User: The target is the mRNA interferase MazF from Flavobacteriaceae: MKKGDIMLIPFPFTNLKGTKRRPAVILYKGESDVIVSFITSKIVRGNTQDLLVQPDVANGLKKPSLIKTHKIATLETELIIGKIGAINKDQIHELNLKLKRILGL
The starting binder is a nanobody: QVQLVESGGGLVQPGGSLRLSCAASGFDFSEYGMNWVRQPPGKGLEWVSAINAFGGKPYYADSVEGRFTIIRDNDKKMVYLQMTSLKTEDTAVYYCARVSVGDDDDDDIGADPEGQGTQVTVSS

Co-folded model of the target and the binder:
Amino acid sequence: MKKGDIMLIPFPFTNLKGTKRRPAVILYKGESDVIVSFITSKIVRGNTQDLLVQPDVANGLKKPSLIKTHKIATLETELIIGKIGAINKDQIHELNLKLKRILGL
Amino acid sequence: QVQLVESGGGLVQPGGSLRLSCAASGFDFSEYGMNWVRQPPGKGLEWVSAINAFGGKPYYADSVEGRFTIIRDNDKKMVYLQMTSLKTEDTAVYYCARVSVGDDDDDDIGADPEGQGTQVTVSS
């Protein structure tokens, strides 16, 4: 797995029934963990900090979605359910620009 | 091209056992989570089990937990479902599928069968 891959990951629930699973894009692959940004299909117009991604065969998304650049998390690799797709090189470049802005870099 | 081929189904008495197999090709199998889903007669798809790509953690529907075991072999690109203590309500066509995002919202798990499935019939 590498930066730009979209993974399905578990998300903690407030009740113990059922399991929530969310797509997230890999930002960094460490030795035993990853850093990700969460993906949501809840679109907010005029949002310039997030990256809009249209669904396609390569990314495995089913709806227009936002990569939430400020919703960053670290999780152990073994918790990753699996790959669903990847964003392209141009999208990785745009994601980097947005992350730099959010992080003041 | 992605191919998933299910096998190992059959007719078995209640309390019996079966082992289902799924042969995968056309994608990087080791990076994908895998599901088993089933379609009982006259009903929609029902989720049965999943196994993570990384770390191999299994998950089960409440109705099969303790009776079914999901196993993956990345070298052979195979996923299995070991079924024991079978009940008549386990009668269905069983499909394997890659874990995907759900159709209706980003919080759902998806499973999109791609093979013909394998019939399991549990009958006296």
Where do they meet?

Expert: With each chain numbered sequentially, binder E31, G33 and A53 form backbone hydrogen bonds with the target's I81–K83 strand, and binder F54 rests against target M1, T77, E78 and I80. The nanobody's long acidic loop reaches target R21, R22 and K62. All structures and binding outcomes here are computed predictions, not experimental measurements. Each step modifies the best design so far, called the reference.

User: What do the binder replacements K57→I and D107→K do?

Expert: Together they are expected to help, and both enter the reference. I57 gains a hydrophobic contact with target L79, while K107 gives up a salt bridge to target R22 and a backbone bond to R21. The new packing may outweigh those losses, but this step cannot separate the effects.

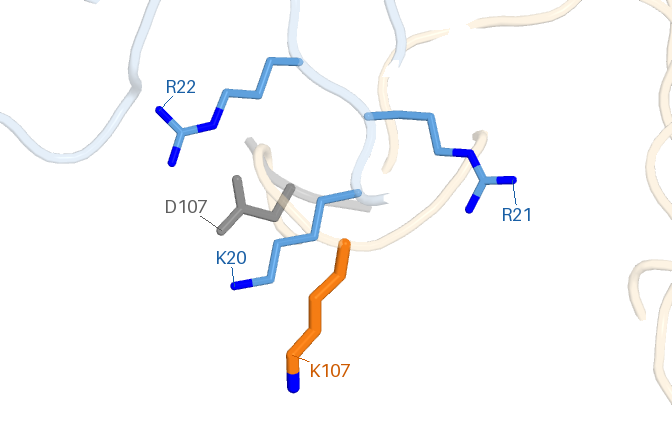
D107→K beside target K20, R21 and R22, with the old side chain gray, the new one orange and target residues blue. Only one of the repeated predictions is pictured each time, with dashes for its possible hydrogen bonds; only those that persist from model to model count as bonds in the text.

User: How about Y32→W with I57→F?

Expert: This pair is expected to hurt and is dropped. W32 keeps target K83 and adds I84, but F57 loses target L79, suggesting that hydrophobicity alone is not enough at 57.

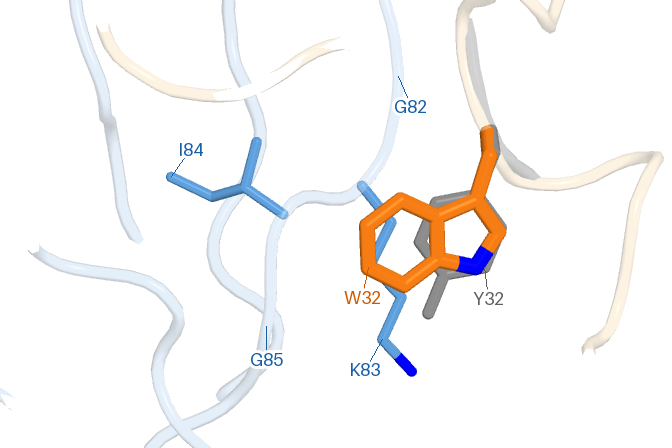
Y32→W beside target G82, K83, I84 and G85.

User: And I51→F, G55→H, I57→V and D108→M?

Expert: They are expected to hurt badly, so the reference stands. H55 touches target E78 but lacks glycine's backbone bond to it, and the shorter V57 loses target L79. F51 finds no stable partner, M108 only grazes target T19, and binder G33 loses its bond to the target strand.

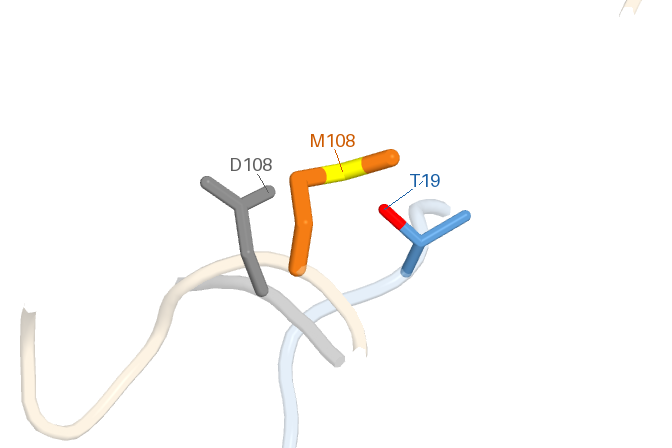
D108→M near target T19.

User: What follows from G33→E, N52→L, F54→I and K107→Y?

Expert: The set is expected to hurt severely and is discarded. The old residues at 33, 52 and 54 all met the target around I80 and I81. The variant cannot be placed reliably, so there are no new contacts to explain the result.

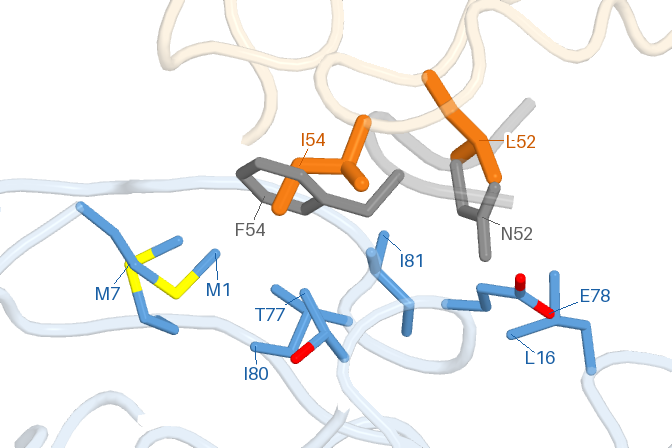
F54→I and N52→L with target M1, T77, E78, I80 and I81.

User: What about I109→L alone?

Expert: It is expected to make little difference, so I109 stays. Leucine, similar in size and chemistry, keeps target R21 and adds I81, while binder F54 loses touch with target E78.

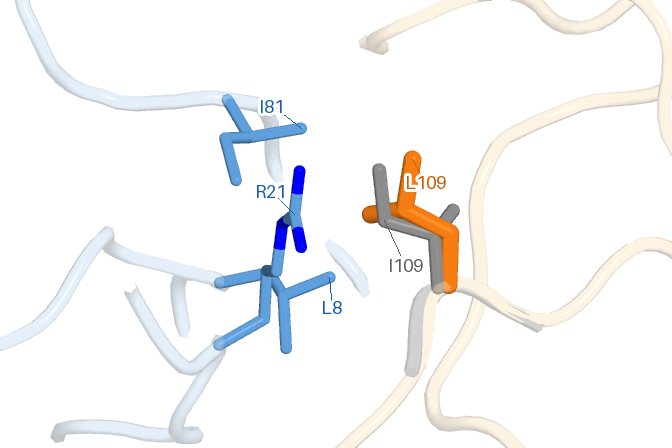
I109→L among target L8, R21 and I81.

User: And N52→G?

Expert: This replacement is expected to help, and the reference takes it. Asparagine bonded to the backbone of target E78 and lay against I81, which glycine merely brushes. Binder F54 meanwhile exchanges target E78 for M7, so removing the side chain may let the loop settle against a more hydrophobic surface.

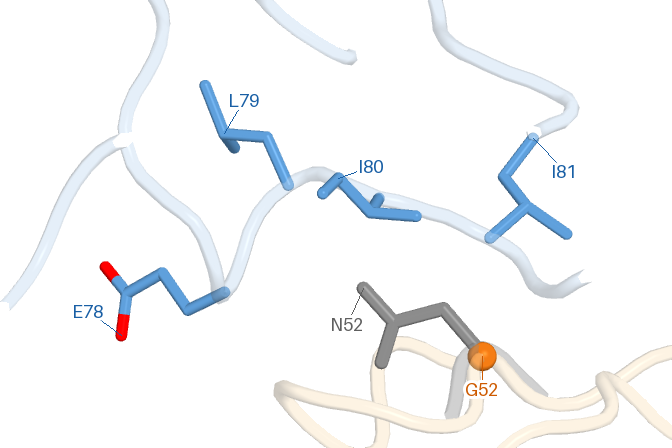
N52→G beside target E78, L79, I80 and I81.

User: What happens on restoring lysine with I57→K?

Expert: That is expected to hurt, and I57 remains. The contact with target L79 disappears, as does the backbone bond between binder G55 and target E78. This isolated change suggests that isoleucine steadies the loop in this pose.

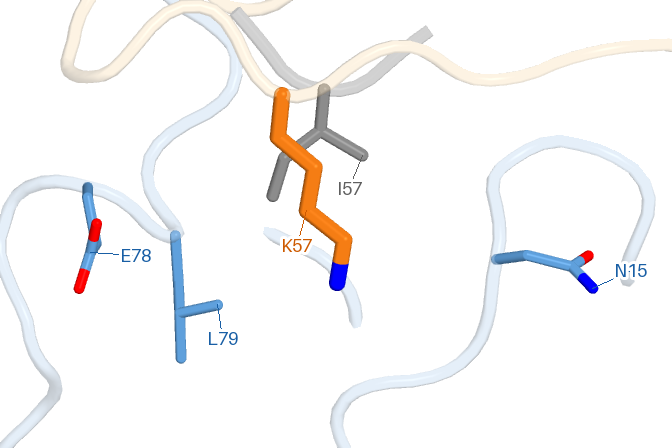
I57→K near target N15, E78 and L79.

User: How do G52→L and D103→E fare?

Expert: They are expected to hurt greatly, and neither is kept. L52 reaches target L16, L79 and I81, and E103's backbone bonds to target K63. However, binder F54, G55 and I57 each lose a contact, perhaps because leucine's bulk displaces their loop.

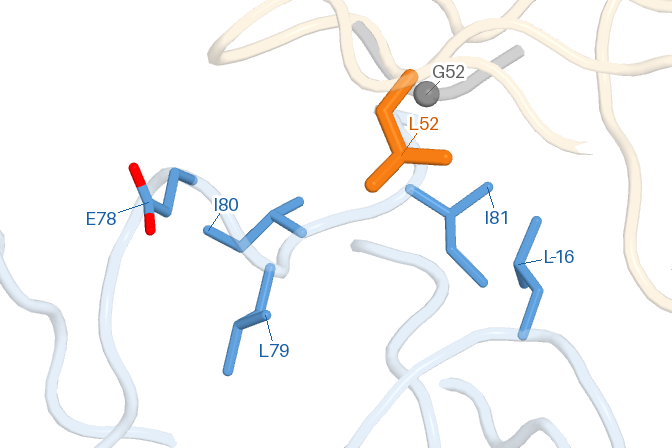
G52→L with target L16 and E78 through I81.

User: What of I57→P, D106→Y, K107→D and I109→G?

Expert: The combination is expected to hurt, leaving the reference unchanged. Y106 trades a salt bridge with target R22 for broad packing around T40 and L61. D107 pairs with target K20 and R22, and G109 swaps packing for a backbone bond at target R21. These gains may not repay what binder F54, G55 and P57 lose at target M7, E78 and L79.

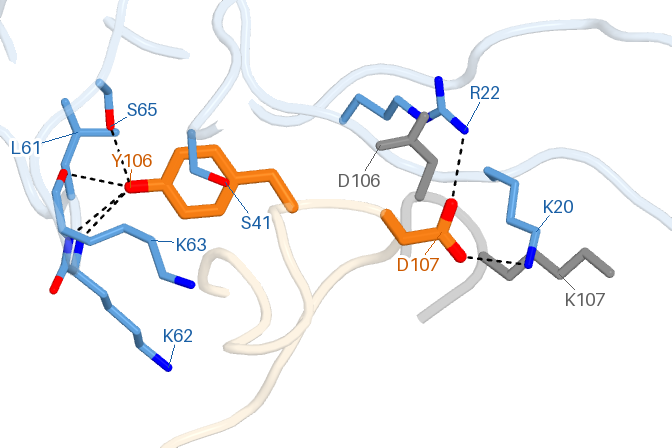
D106→Y and K107→D near target K20, R22, S41, L61 and S65, with the old binder laid onto the new pose.

User: And E31→S with I109→V?

Expert: This step is expected to hurt substantially and is set aside. S31 keeps the backbone bond to target K83 but loses glutamate's salt bridge there and its hydrogen bond to target M1. V109 retains target R21 and adds L8, making position 31 the likelier cause, though it is not isolated.

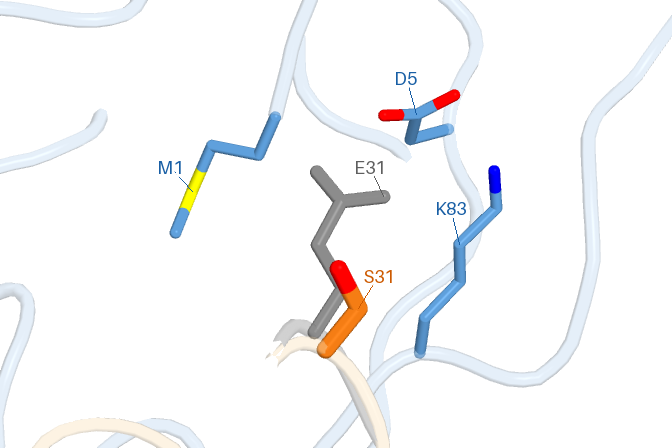
E31→S beside target M1, D5 and K83.

User: What does reversing a charge with K107→E do?

Expert: No real change is expected, and K107 stays. Glutamate still lies against target K20, adding a salt bridge to it and a backbone bond to R21. Competition from water may leave these bonds worth little.

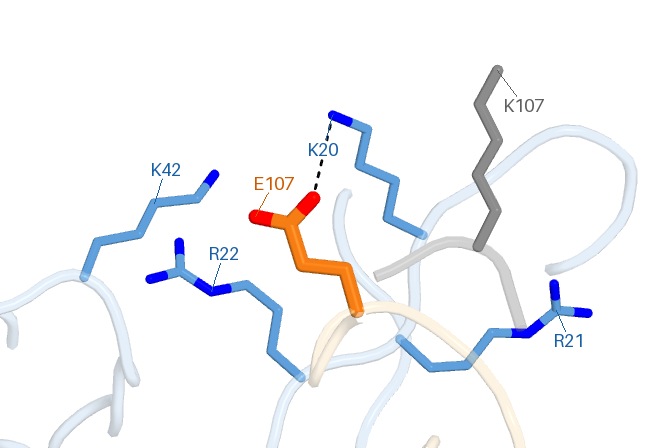
K107→E near target K20, R21, R22 and K42, with the old binder laid onto the new pose.

User: How about F54→I, V101→D, D103→Y and K107→W?

Expert: They are expected to hurt a great deal, so none carries forward. I54 exchanges target M7 for E78, Y103 reaches target P23, S41 and S65, and W107 moves from target K20 to R21. D101 loses target P23 and puts a charge against hydrophobic I84, one plausible cost.

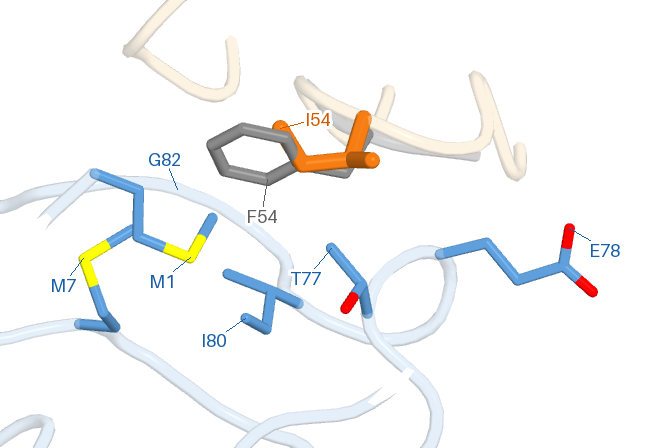
F54→I among target M1, M7, T77, E78 and I80.

User: And E31→D, G52→L, I57→K and D106→Y?

Expert: This group is expected to hurt heavily and is dropped. D31 keeps its charge but seems too short to bond with target M1 or form the K83 salt bridge. K57 loses target L79, which L52 now touches, and Y106 again exchanges its salt bridge for broad packing without rescuing the design.

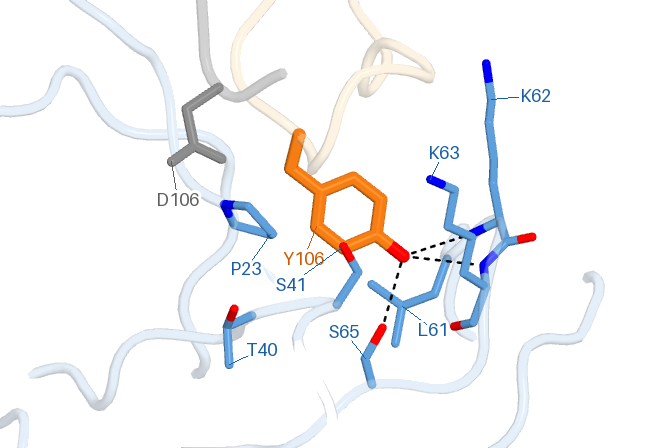
D106→Y with target P23, T40, S41, L61, K63 and S65.

User: What comes of G55→E and D112→L?

Expert: The pair is expected to hurt sharply, and the reference holds. Position 55 loses its backbone bond to target E78, and 112 its salt bridge to target K62. Neither new residue finds a lasting partner, and E55 may also be repelled by target E78.

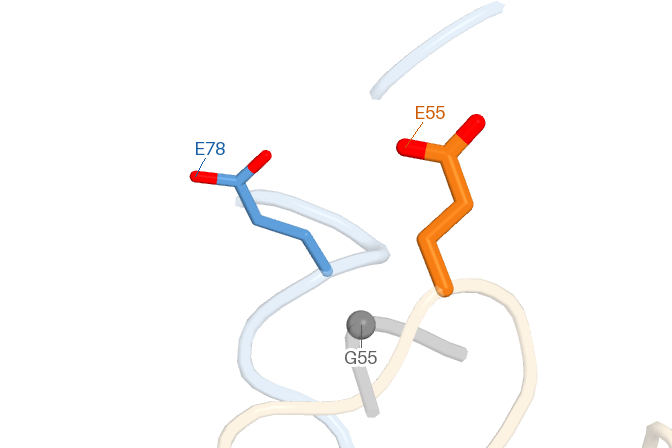
G55→E near target E78.

User: What about G33→I, F54→I, S100→T and I109→L?

Expert: Together they are expected to help, and all join the reference. The pose shifts: I33 lies against target L8, I81 and G82, and its backbone bond moves from I81 to K83. I54 gives up target M1, M7 and T77 but bonds to the I81 backbone. T100 packs against target G60 and K62 in place of serine's hydrogen bond, and L109 moves from target R21 to L8.

Binder G55 and I57 release target E78 and L79. Hydrophobic packing along the strand plausibly compensates, though no single replacement can take the credit.

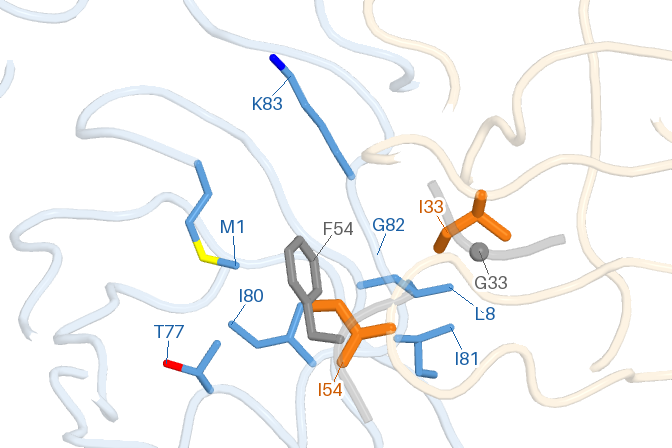
F54→I and G33→I with target M1, L8, T77 and I80 through K83.

User: And A111→Y?

Expert: It is expected to hurt markedly, so alanine stays. Neither residue consistently touches the target, leaving no direct explanation. The effect may be indirect, since binder Y59 loses target I81 and binder D104 loses contacts with target S41.

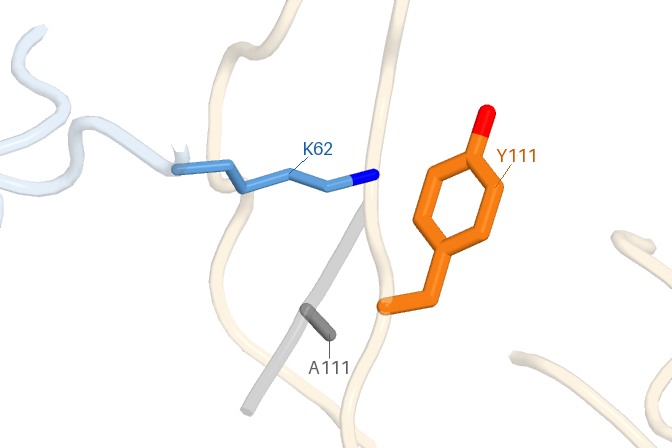
A111→Y with target K62.

User: How do Y32→H, I33→L, V99→L and D104→A compare?

Expert: These are expected to hurt considerably and are not adopted. H32 and L33 preserve their contacts, while L99 only skims target I84. A104 still packs but loses aspartate's hydrogen bonds to target R22, T40 and S41, a likely part of the cost.

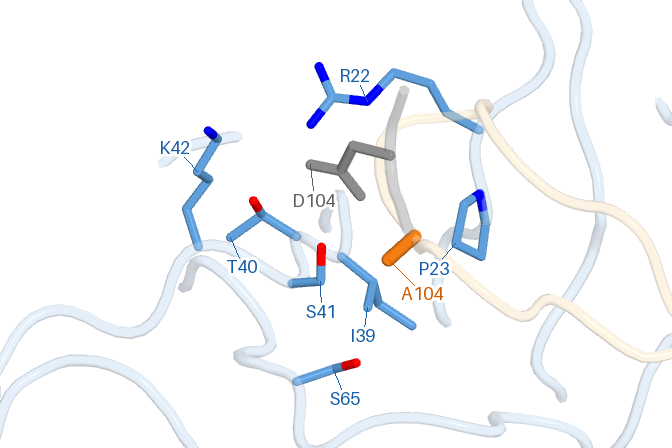
D104→A among target R22, P23, I39, T40 and S41.

User: What about I33→W, G52→L, D104→N and D105→W?

Expert: This step is expected to hurt severely, and the reference stays. No dependable pose emerges, so contacts cannot explain it. Tryptophan might overfill the space I33 occupied beside target L8 and I81, but that is conjecture.

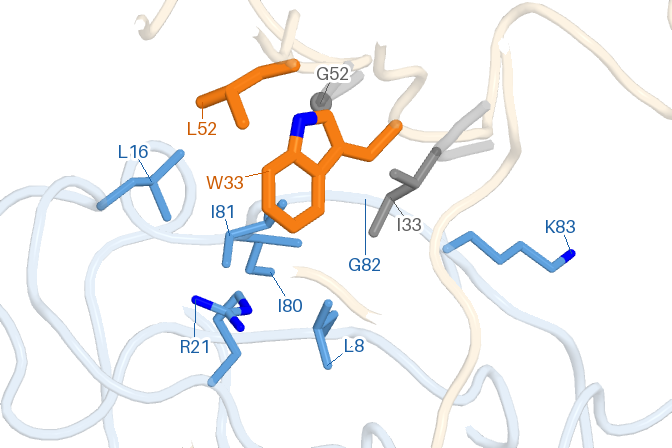
I33→W and G52→L with target L8, L16 and I80 through K83.

User: And I54→F, T100→S, V101→A and L109→G?

Expert: They are expected to hurt strongly and are discarded. F54 regains target M1 and M7 but loses the backbone bond to I81. The smaller S100, A101 and G109 lose packing against target G60, I84 and L8, respectively, suggesting that this pose relies on filling those spaces.

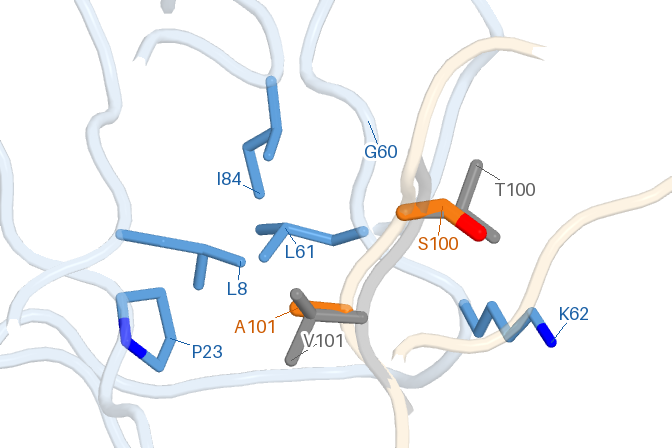
V101→A and T100→S near target P23, G60, K62 and I84.

User: Which design is best overall?

Expert: It carries G33→I, N52→G, F54→I, K57→I, S100→T, D107→K and I109→L. It is predicted to be far better than the start, with a confidently modelled interface.

Its sequence is: QVQLVESGGGLVQPGGSLRLSCAASGFDFSEYIMNWVRQPPGKGLEWVSAIGAIGGIPYYADSVEGRFTIIRDNDKKMVYLQMTSLKTEDTAVYYCARVTVGDDDDKDLGADPEGQGTQVTVSS

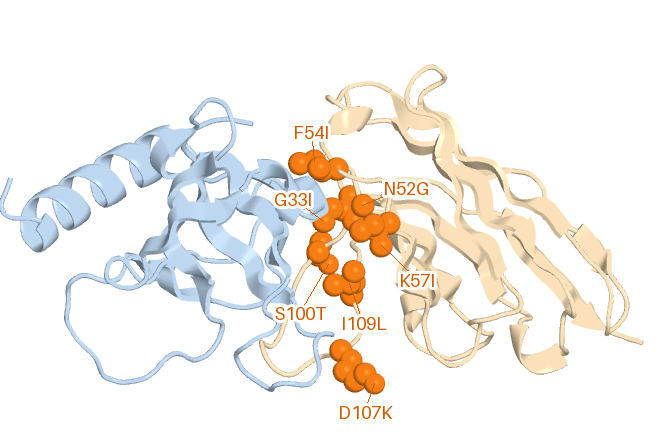
The final complex, with the target pale blue, the binder pale orange and side chains that differ from the start as orange spheres.

User: What does this target want from a binder?

Expert: The predictions favor backbone pairing with target I81 and K83 through binder positions 31, 33, 53 and 54. Around it, binder Y32, I33, I54, Y59, V99, V101 and L109 cover the hydrophobic target residues L8, I80, I81 and I84. They also favor the reach of glutamate at 31, glycine at 52, compact branched residues at 100 and 101 beside target G60 and K62, and aspartate at 104 to hydrogen-bond with target T40 and S41. Most of these preferences are inferred from grouped replacements.

The predictions argue against bulk at binder 52, 55 and 111, charge at 101, and trimming the long loop's packing side chains. Extra salt bridges or a longer list of contacts do not by themselves improve predicted binding.